Biochemist: The target is a DNA repair protein from Bacteroidota, or possibly one domain of it: MENSFYQLAEIEISYKPKFKSVERPQIDSANKAYQVLINNWDLNKIELVEEFKIILLNRRNRVLGIVNISQGGMSGTIADPKIIFAVALKACASGIILSHSHPSGESSPSEADIKLTRKLTEAGKLLDLQILDHIIVCSDGYYSFMDEGMI

The starting design is a 90-residue minibinder: SSFDDDLDDFVVEILARMLIRYARRTADSGESDEEKAEKIMFLIFLFFKGDDDEPTESEIESGRRIAYLVLSGEANPEEIKEALREFANN

In silico complex, binder last:
Amino acid sequence: MENSFYQLAEIEISYKPKFKSVERPQIDSANKAYQVLINNWDLNKIELVEEFKIILLNRRNRVLGIVNISQGGMSGTIADPKIIFAVALKACASGIILSHSHPSGESSPSEADIKLTRKLTEAGKLLDLQILDHIIVCSDGYYSFMDEGMI
Amino acid sequence: SSFDDDLDDFVVEILARMLIRYARRTADSGESDEEKAEKIMFLIFLFFKGDDDEPTESEIESGRRIAYLVLSGEANPEEIKEALREFANN
Repeated sequence: MENSFYQLAEIEISYKPKFKSVERPQIDSANKAYQVLINNWDLNKIELVEEFKIILLNRRNRVLGIVNISQGGMSGTIADPKIIFAVALKACASGIILSHSHPSGESSPSEADIKLTRKLTEAGKLLDLQILDHIIVCSDGYYSFMDEGMI
Repeated sequence: SSFDDDLDDFVVEILARMLIRYARRTADSGESDEEKAEKIMFLIFLFFKGDDDEPTESEIESGRRIAYLVLSGEANPEEIKEALREFANN
């Protein structure tokens, strides 16, 4: 019950730690983050449905879990900031990696992606919940906001 | 429903705690109270208002009132939570 998350209309939120604390992967690069994400992504849906997920990290950048924030359906709302930060705080995370898939295979961020990333990054600074990166995930590659200097 | 009420209470609790922590952490930062209030208002609007909607004059006044309540150091956490609940119900 304590780790249960709400399901809203066309948005499904779940928190499911995949790792024991001893074997939690440490994220030290965008490529490492992408590997963790793609290995935990439903590849049957990656080319069909836009999904928004976050990686929750501890102070040593080890993965606490991967959380599904939303999937396609509600136009104009891909990710709800209050849910992202509430989940991160409930999990006692100190860092967050944002991610979402582009079913088209085009990894470039949209203007909406850029705008959301800026807001979440600024809020994270104020809340001492660092947004470390935003990874756009495609079946054959990724875009990293941090690697491209957008964070 | 009780599910929606639980989420709202959780969000209010977390935001109140974080605003108090922010005010405490920045007490000696050199920033003006106006600068801090703007950042607190940004967080309040991020949590409770739509992304692309301009806040109304009433929402701005309410958000500013809450921000200065937090910065005053005189409000206990329950007072801040109640003010946030009232804001969220607008």

Where do they meet?

Structural biologist: The binder's first two helices and a loop lie against a mostly helical site. Target Pro81, Phe85, Leu89, Ala123, Leu126 and Leu127 offer nonpolar surface, alongside charged Lys82, Lys119 and Glu122. All structures here are predicted, and every binding outcome is computed from them rather than measured.

Biochemist: What do L43G and F47Y do in the first trial?

Structural biologist: The modelled interaction gets much weaker. In the binder's second helix, Leu43 originally rests against target Ala123, Leu126 and Leu127, and Phe47 against Lys82, Phe85 and Leu127. The variant cannot be placed reliably. Glycine removes a side chain and can loosen a helix, while tyrosine brings a hydroxyl to a greasy patch; either could be responsible.

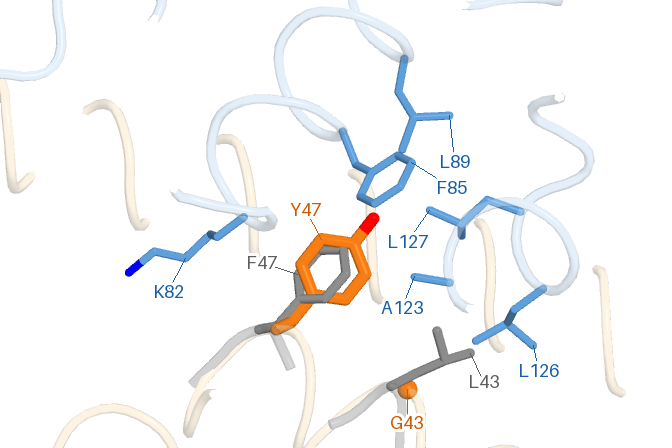
F47Y and L43G near target Phe85, Leu126 and Leu127, with old side chains gray, new ones orange and target residues blue. These views use one predicted model apiece and draw its polar contacts as dashes; only those that persist from model to model count as bonds in the text.

Biochemist: How about F3Y with D51L?

Structural biologist: Predicted affinity holds about level, so the starting sequence remains the working design. In the first helix, binder position 3 loses its contact with target Tyr6. In the loop, Leu51 trades aspartate's salt bridge to target Lys119 for packing against Pro81, Leu116 and Lys119, keeping the backbone hydrogen bond. Gains and losses may cancel.

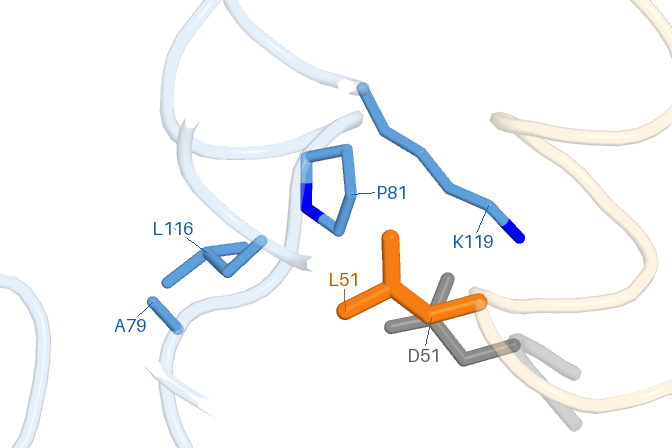
D51L beside target Pro81, Leu116 and Lys119.

Biochemist: And K39Y, F42V and F47W?

Structural biologist: That trial comes out far behind in the prediction, with no dependable binding geometry. Beforehand, binder Lys39 touches target Leu126, and Phe42, also in the second helix, spans Lys119, Glu122, Ala123 and Leu126. Valine may be too short to cover that surface, or tryptophan too bulky at 47.

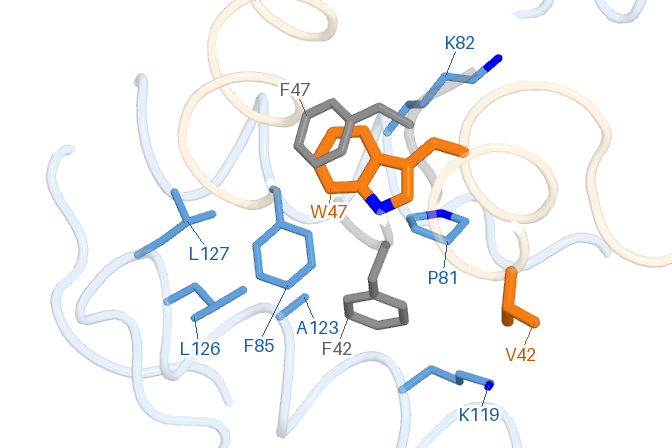
F47W and F42V with target Lys82, Phe85, Lys119 and Leu126.

Biochemist: What if F3Y is paired with I14L?

Structural biologist: The modelled interaction is essentially unchanged, and neither mutation is kept. Binder Tyr3 again finds no stable partner. In the first helix, Leu14 preserves isoleucine's contact with target Leu89 and adds Ala86, suggesting that either hydrophobic shape fits.

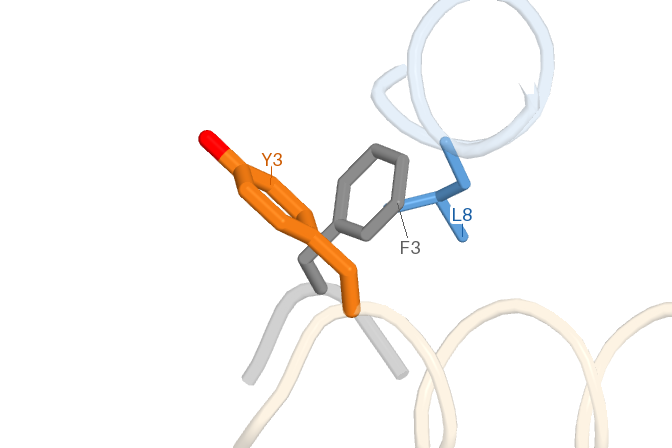
F3Y near target Leu8, with the old binder laid onto the new pose.

Biochemist: And F3Y with M18Q?

Structural biologist: Predicted affinity increases, and this becomes the working design. Binder Tyr3 only grazes target Tyr6, while Gln18, in the first helix, lies against Leu89 and Leu127 as methionine does. Glutamine has similar reach and a polar tip that might suit a partly exposed position. The earlier F3Y trials point toward M18Q, but it is never tested alone, and the contacts don't explain the gain.

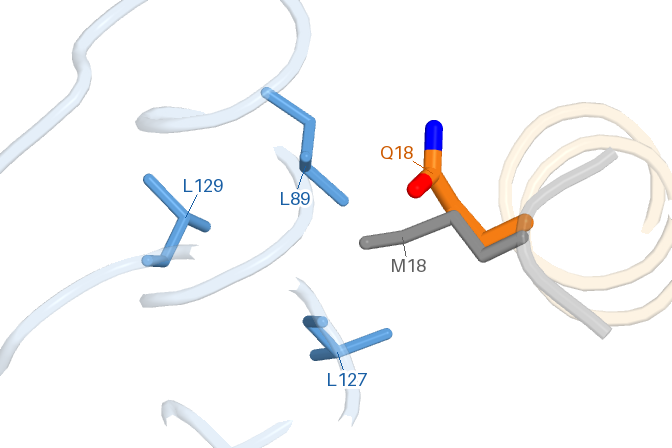
M18Q beside target Leu89, Leu127 and Leu129.

Biochemist: What happens with D4S and L7F, both in the first helix?

Structural biologist: The pair comes out ahead in the prediction, and both carry forward. Binder Leu7 merely brushes target Lys82, whereas Phe7 settles against Ile83, plausibly because the larger ring reaches more nonpolar surface. Position 4 has no lasting contact either way, though removing its charge could contribute.

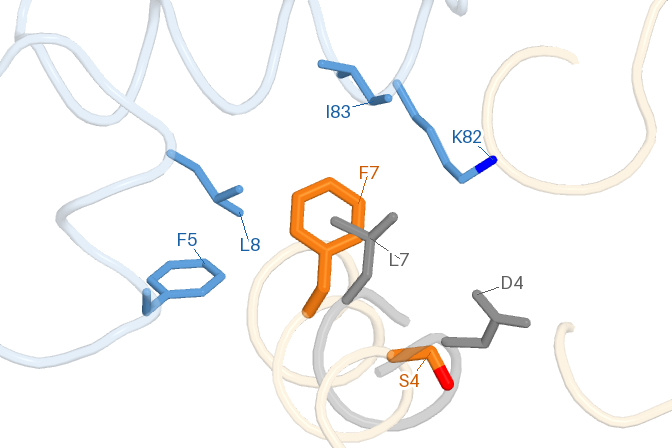
L7F and D4S with target Phe5, Leu8, Lys82 and Ile83.

Biochemist: What about F10L, K39N and D51L?

Structural biologist: The modelled interaction gets stronger, so all three join the working design. Binder Leu10 gives up phenylalanine's contacts with target Ala86 and Lys90, while neighboring Ile14 picks up Ala86. Asn39 still meets Leu126. Leu51 again exchanges the salt bridge for packing on Pro81 and Leu116, and hydrogen-bonds to Lys119 through its backbone. That nonpolar contact may help, but D51L brings no net gain in its earlier pairing, so the credit stays shared.

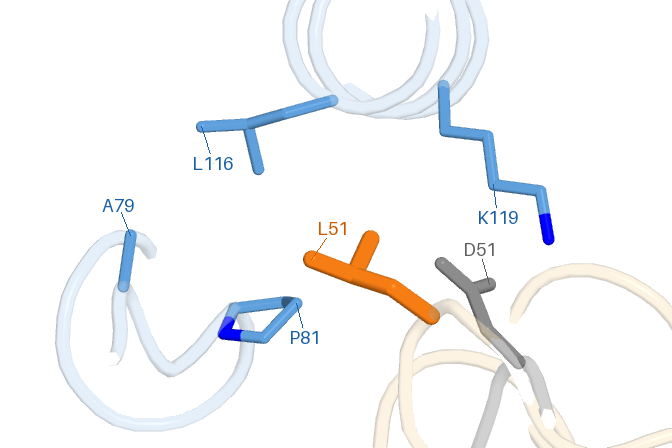
D51L with target Ala79, Pro81, Leu116 and Lys119.

Biochemist: How do D6K, F7T and F42Q fare?

Structural biologist: Predicted affinity decreases sharply. Binder Thr7 loses the ring's contacts with target Lys82 and Ile83. Gln42 only skims Glu122, Ala123 and Leu126, and Lys6 drops a faint contact with Asn3. Replacing two aromatic rings with smaller, polar groups probably leaves too little surface buried.

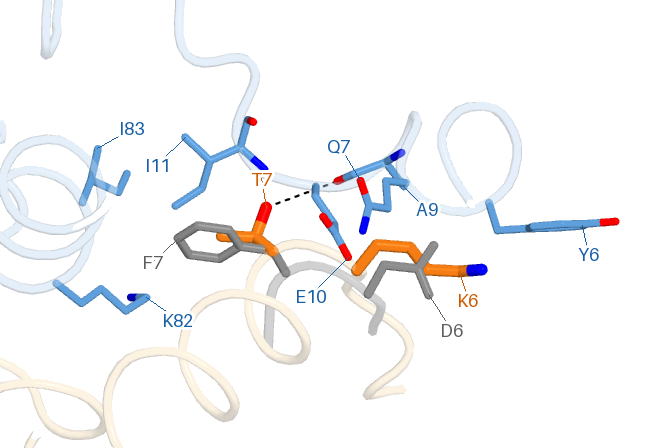
F7T and D6K near target Gln7, Glu10, Lys82 and Ile83.

Biochemist: What comes of E31I and A88Y?

Structural biologist: They are predicted to be harmless but bring no advantage, and are left out. Binder position 31 is in a loop and 88 in the fourth helix. Neither engages the target before or after, so the added hydrophobic surface has no evident partner there.

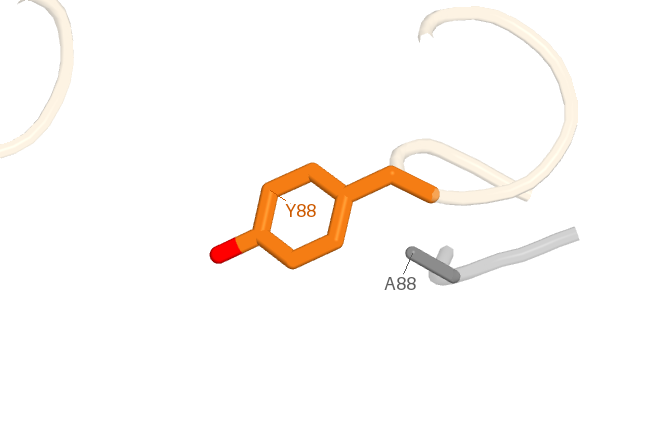
A88Y, with no target residue close enough to draw.

Biochemist: And V12T with K49H?

Structural biologist: The variant roughly ties with the working design, which stays. These positions belong to the binder's first and second helices, but neither keeps in contact with the target, before or after. Binder Tyr22 gains a contact with target Leu126, to no apparent benefit.

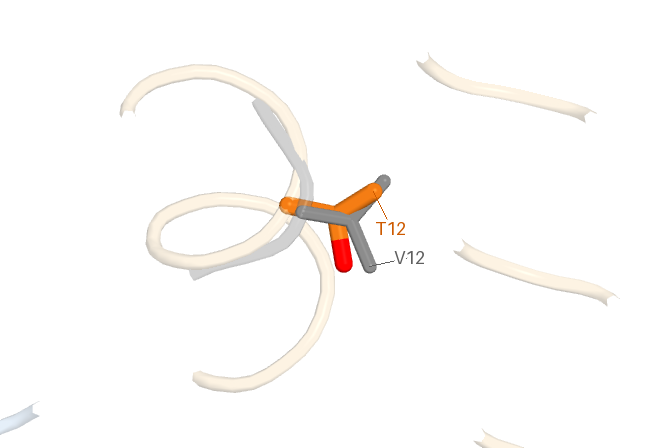
V12T, with no target residue within drawing range.

Biochemist: Where do F42I, F47M and D52A lead?

Structural biologist: The result is far inferior by the score. Binder Ile42 retains just a glancing contact with target Glu122. Met47 holds Lys82 and Phe85 but loses Leu127, and Ala52, in the loop, drops a marginal contact with Lys115. Both replacements for phenylalanine are hydrophobic, so the rings' size and flat shape seem to matter too.

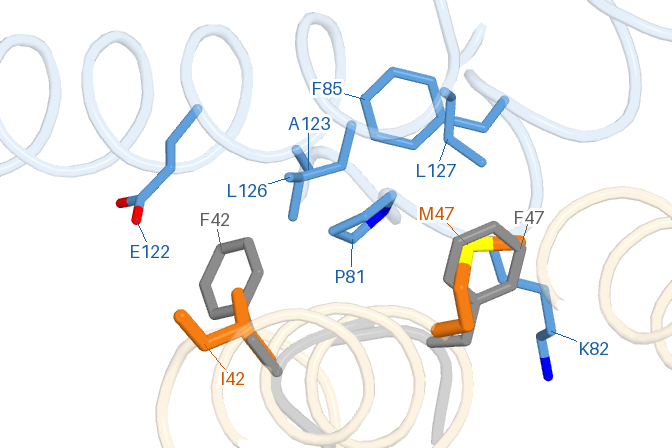
F47M and F42I with target Lys82, Phe85, Glu122 and Leu127.

Biochemist: What about D6T, F47E and D52Q?

Structural biologist: Together they are predicted to be very harmful, and the binder's placement becomes uncertain. The two aspartates have only slight contacts to lose, with target Asn3 and Lys115. That makes Glu47 the likelier cause: although Lys82 is nearby, a carboxylate is a poor substitute for a ring against Phe85 and Leu127.

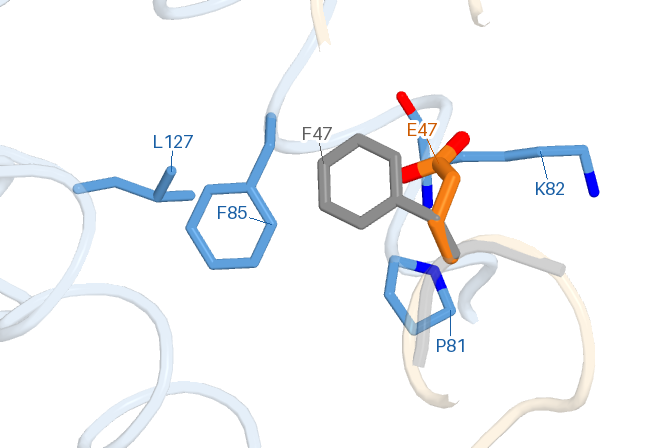
F47E near target Lys82, Phe85 and Leu127, with the variant laid onto the earlier design's pose.

Biochemist: And L10D, L43I and F47Y?

Structural biologist: The modelled interaction gets far weaker, and no trustworthy pose emerges. Binder Leu10 has no regular target contact, though aspartate could unsettle its helix. Isoleucine at 43 branches closer to the backbone than leucine, which may spoil the fit against target Ala123, Leu126 and Leu127. Tyr47 again accompanies a change at 43, so their effects remain entangled.

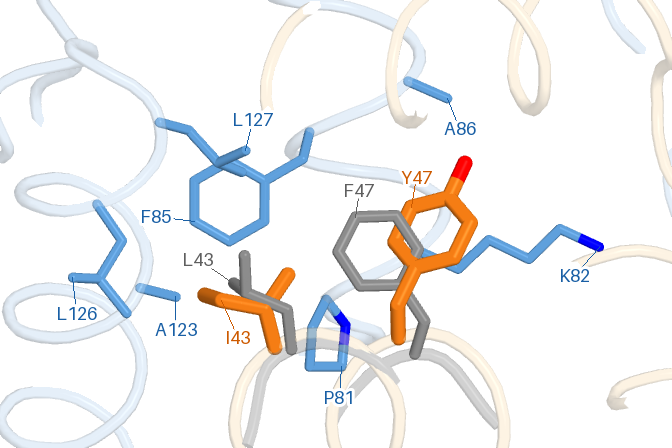
L43I and F47Y with target Phe85, Ala123, Leu126 and Leu127.

Biochemist: What do F42K and L51Y do?

Structural biologist: Predicted affinity decreases steeply. Binder Tyr51 keeps leucine's contacts with target Pro81, Leu116 and Lys119, including the backbone hydrogen bond. Lys42, however, just grazes Leu126 and loses the ring's other partners. That implicates position 42, where a flexible, charged chain presumably covers the target helix poorly, even with Glu122 available.

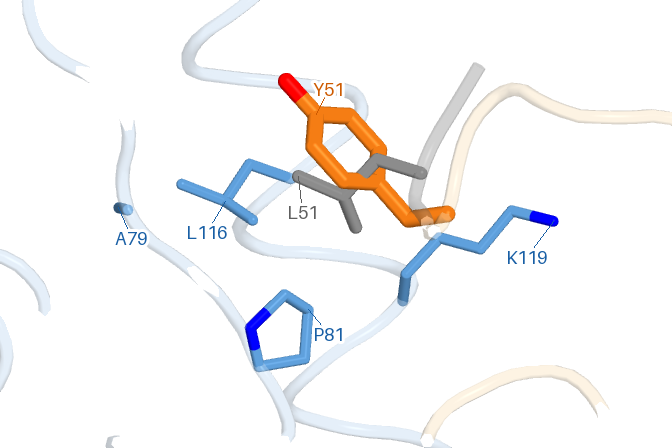
L51Y beside target Pro81, Leu116 and Lys119.

Biochemist: How do F42Y, L46M and F47L compare?

Structural biologist: They come out well behind in the prediction. Binder Tyr42 keeps target Glu122 and Ala123 but loses Lys119 and Leu126. Leu47 meets Pro81 and Lys82, leaving Phe85 and Leu127. Between them in the second helix, Met46 adds Phe85 and Ala123 to leucine's Pro81 and Lys119. Salt bridges also appear, from binder Asp8 to target Lys82 and binder Asp52 to target Lys119, but these additions apparently cannot make up for the lost packing.

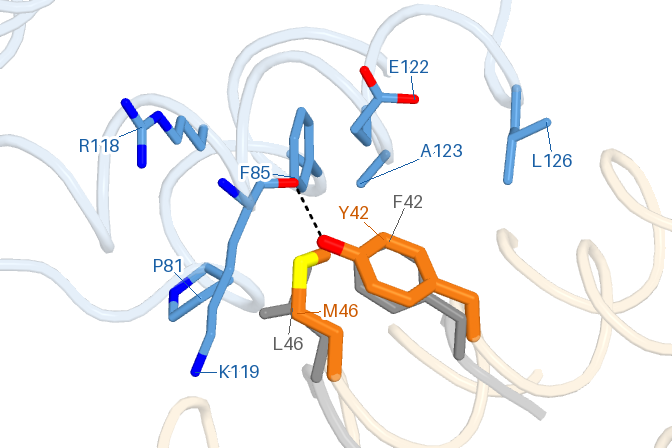
F42Y and L46M with target Pro81, Phe85, Lys119, Glu122 and Ala123.

Biochemist: And I14S, F42L and L46V?

Structural biologist: That combination is much inferior by the score. Binder Ser14 loses target Ala86 and scarcely reaches Leu89, while Leu42 keeps only Glu122. Val46 stays on Pro81 and exchanges Lys119 for Phe85 and Ala123. All three side chains shrink, probably loosening the fit of both helices.

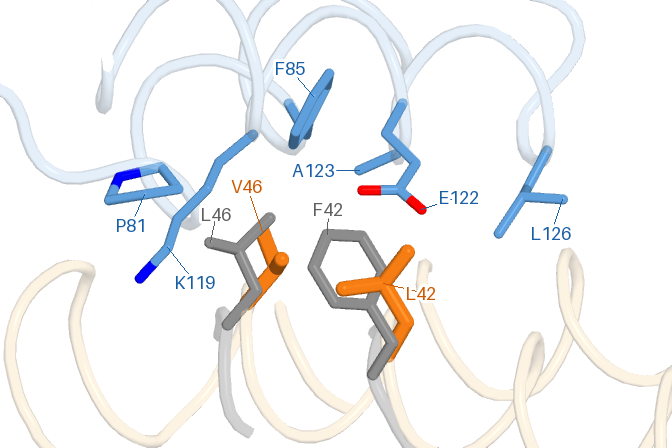
F42L and L46V with target Pro81, Phe85, Glu122 and Ala123.

Biochemist: What about S2N with I14L?

Structural biologist: Predicted affinity hardly moves, and the working design stands. Binder position 2, at the start of the first helix, stays clear of the target. Leu14 retains target Ala86 and Leu89 and adds Lys90, which binder Leu10 also reaches. Again, leucine seems an adequate substitute at 14.

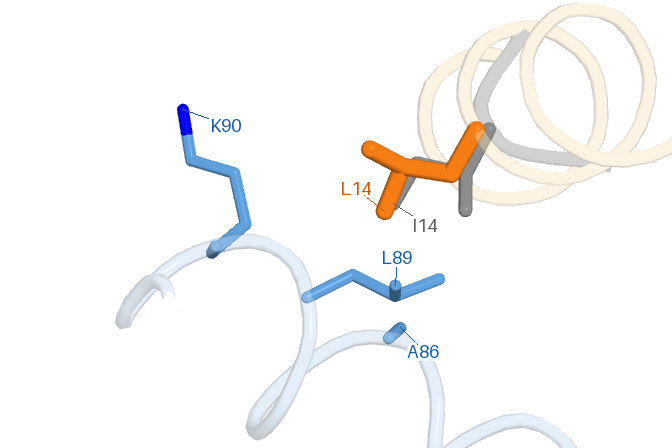
I14L beside target Ala86, Leu89 and Lys90.

Biochemist: Which design is best overall?

Structural biologist: The one carrying F3Y, D4S, L7F, F10L, M18Q, K39N and D51L. It comes out far ahead of the start in the prediction, with a confidently modelled interface: SSYSDDFDDLVVEILARQLIRYARRTADSGESDEEKAENIMFLIFLFFKGLDDEPTESEIESGRRIAYLVLSGEANPEEIKEALREFANN

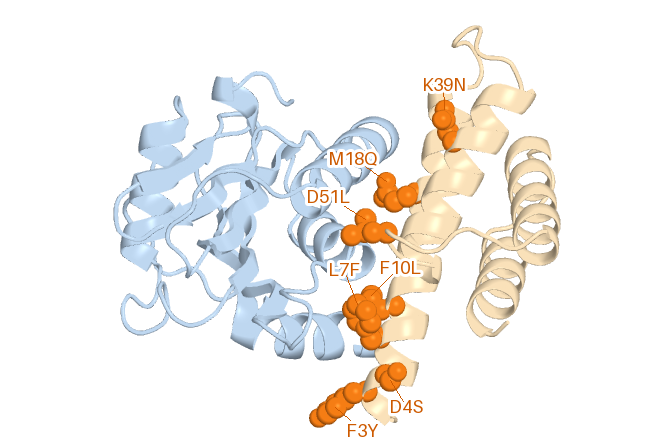
The final complex, with the target pale blue, the binder pale orange and side chains that differ from the start shown as orange spheres.

Biochemist: So what does this target want from a binder?

Structural biologist: The predictions favor a hydrophobic face on the binder's second helix: Phe42 across target Lys119, Glu122, Ala123 and Leu126, Leu43 against Ala123, Leu126 and Leu127, Leu46 by Pro81, and Phe47 against Lys82, Phe85 and Leu127.

Around that core, they favor a large nonpolar side chain at binder position 7 for target Ile83, isoleucine or leucine at 14 for Leu89, and leucine at 51 for Pro81 and Leu116, with its backbone bonded to Lys119. Binder Val11 rests on target Lys82 and Arg25 hydrogen-bonds to the backbone of Leu126, though neither is varied. Polar Gln18 and Asn39 are accommodated beside the target's leucines, while changes away from the interface make little difference.

Above all, the predictions argue against disturbing binder Phe42 and Phe47. Every trial replacing either falls far behind, though always alongside other mutations. Avoid shrinking the core side chains or making them charged, and don't count on nearby salt bridges to compensate.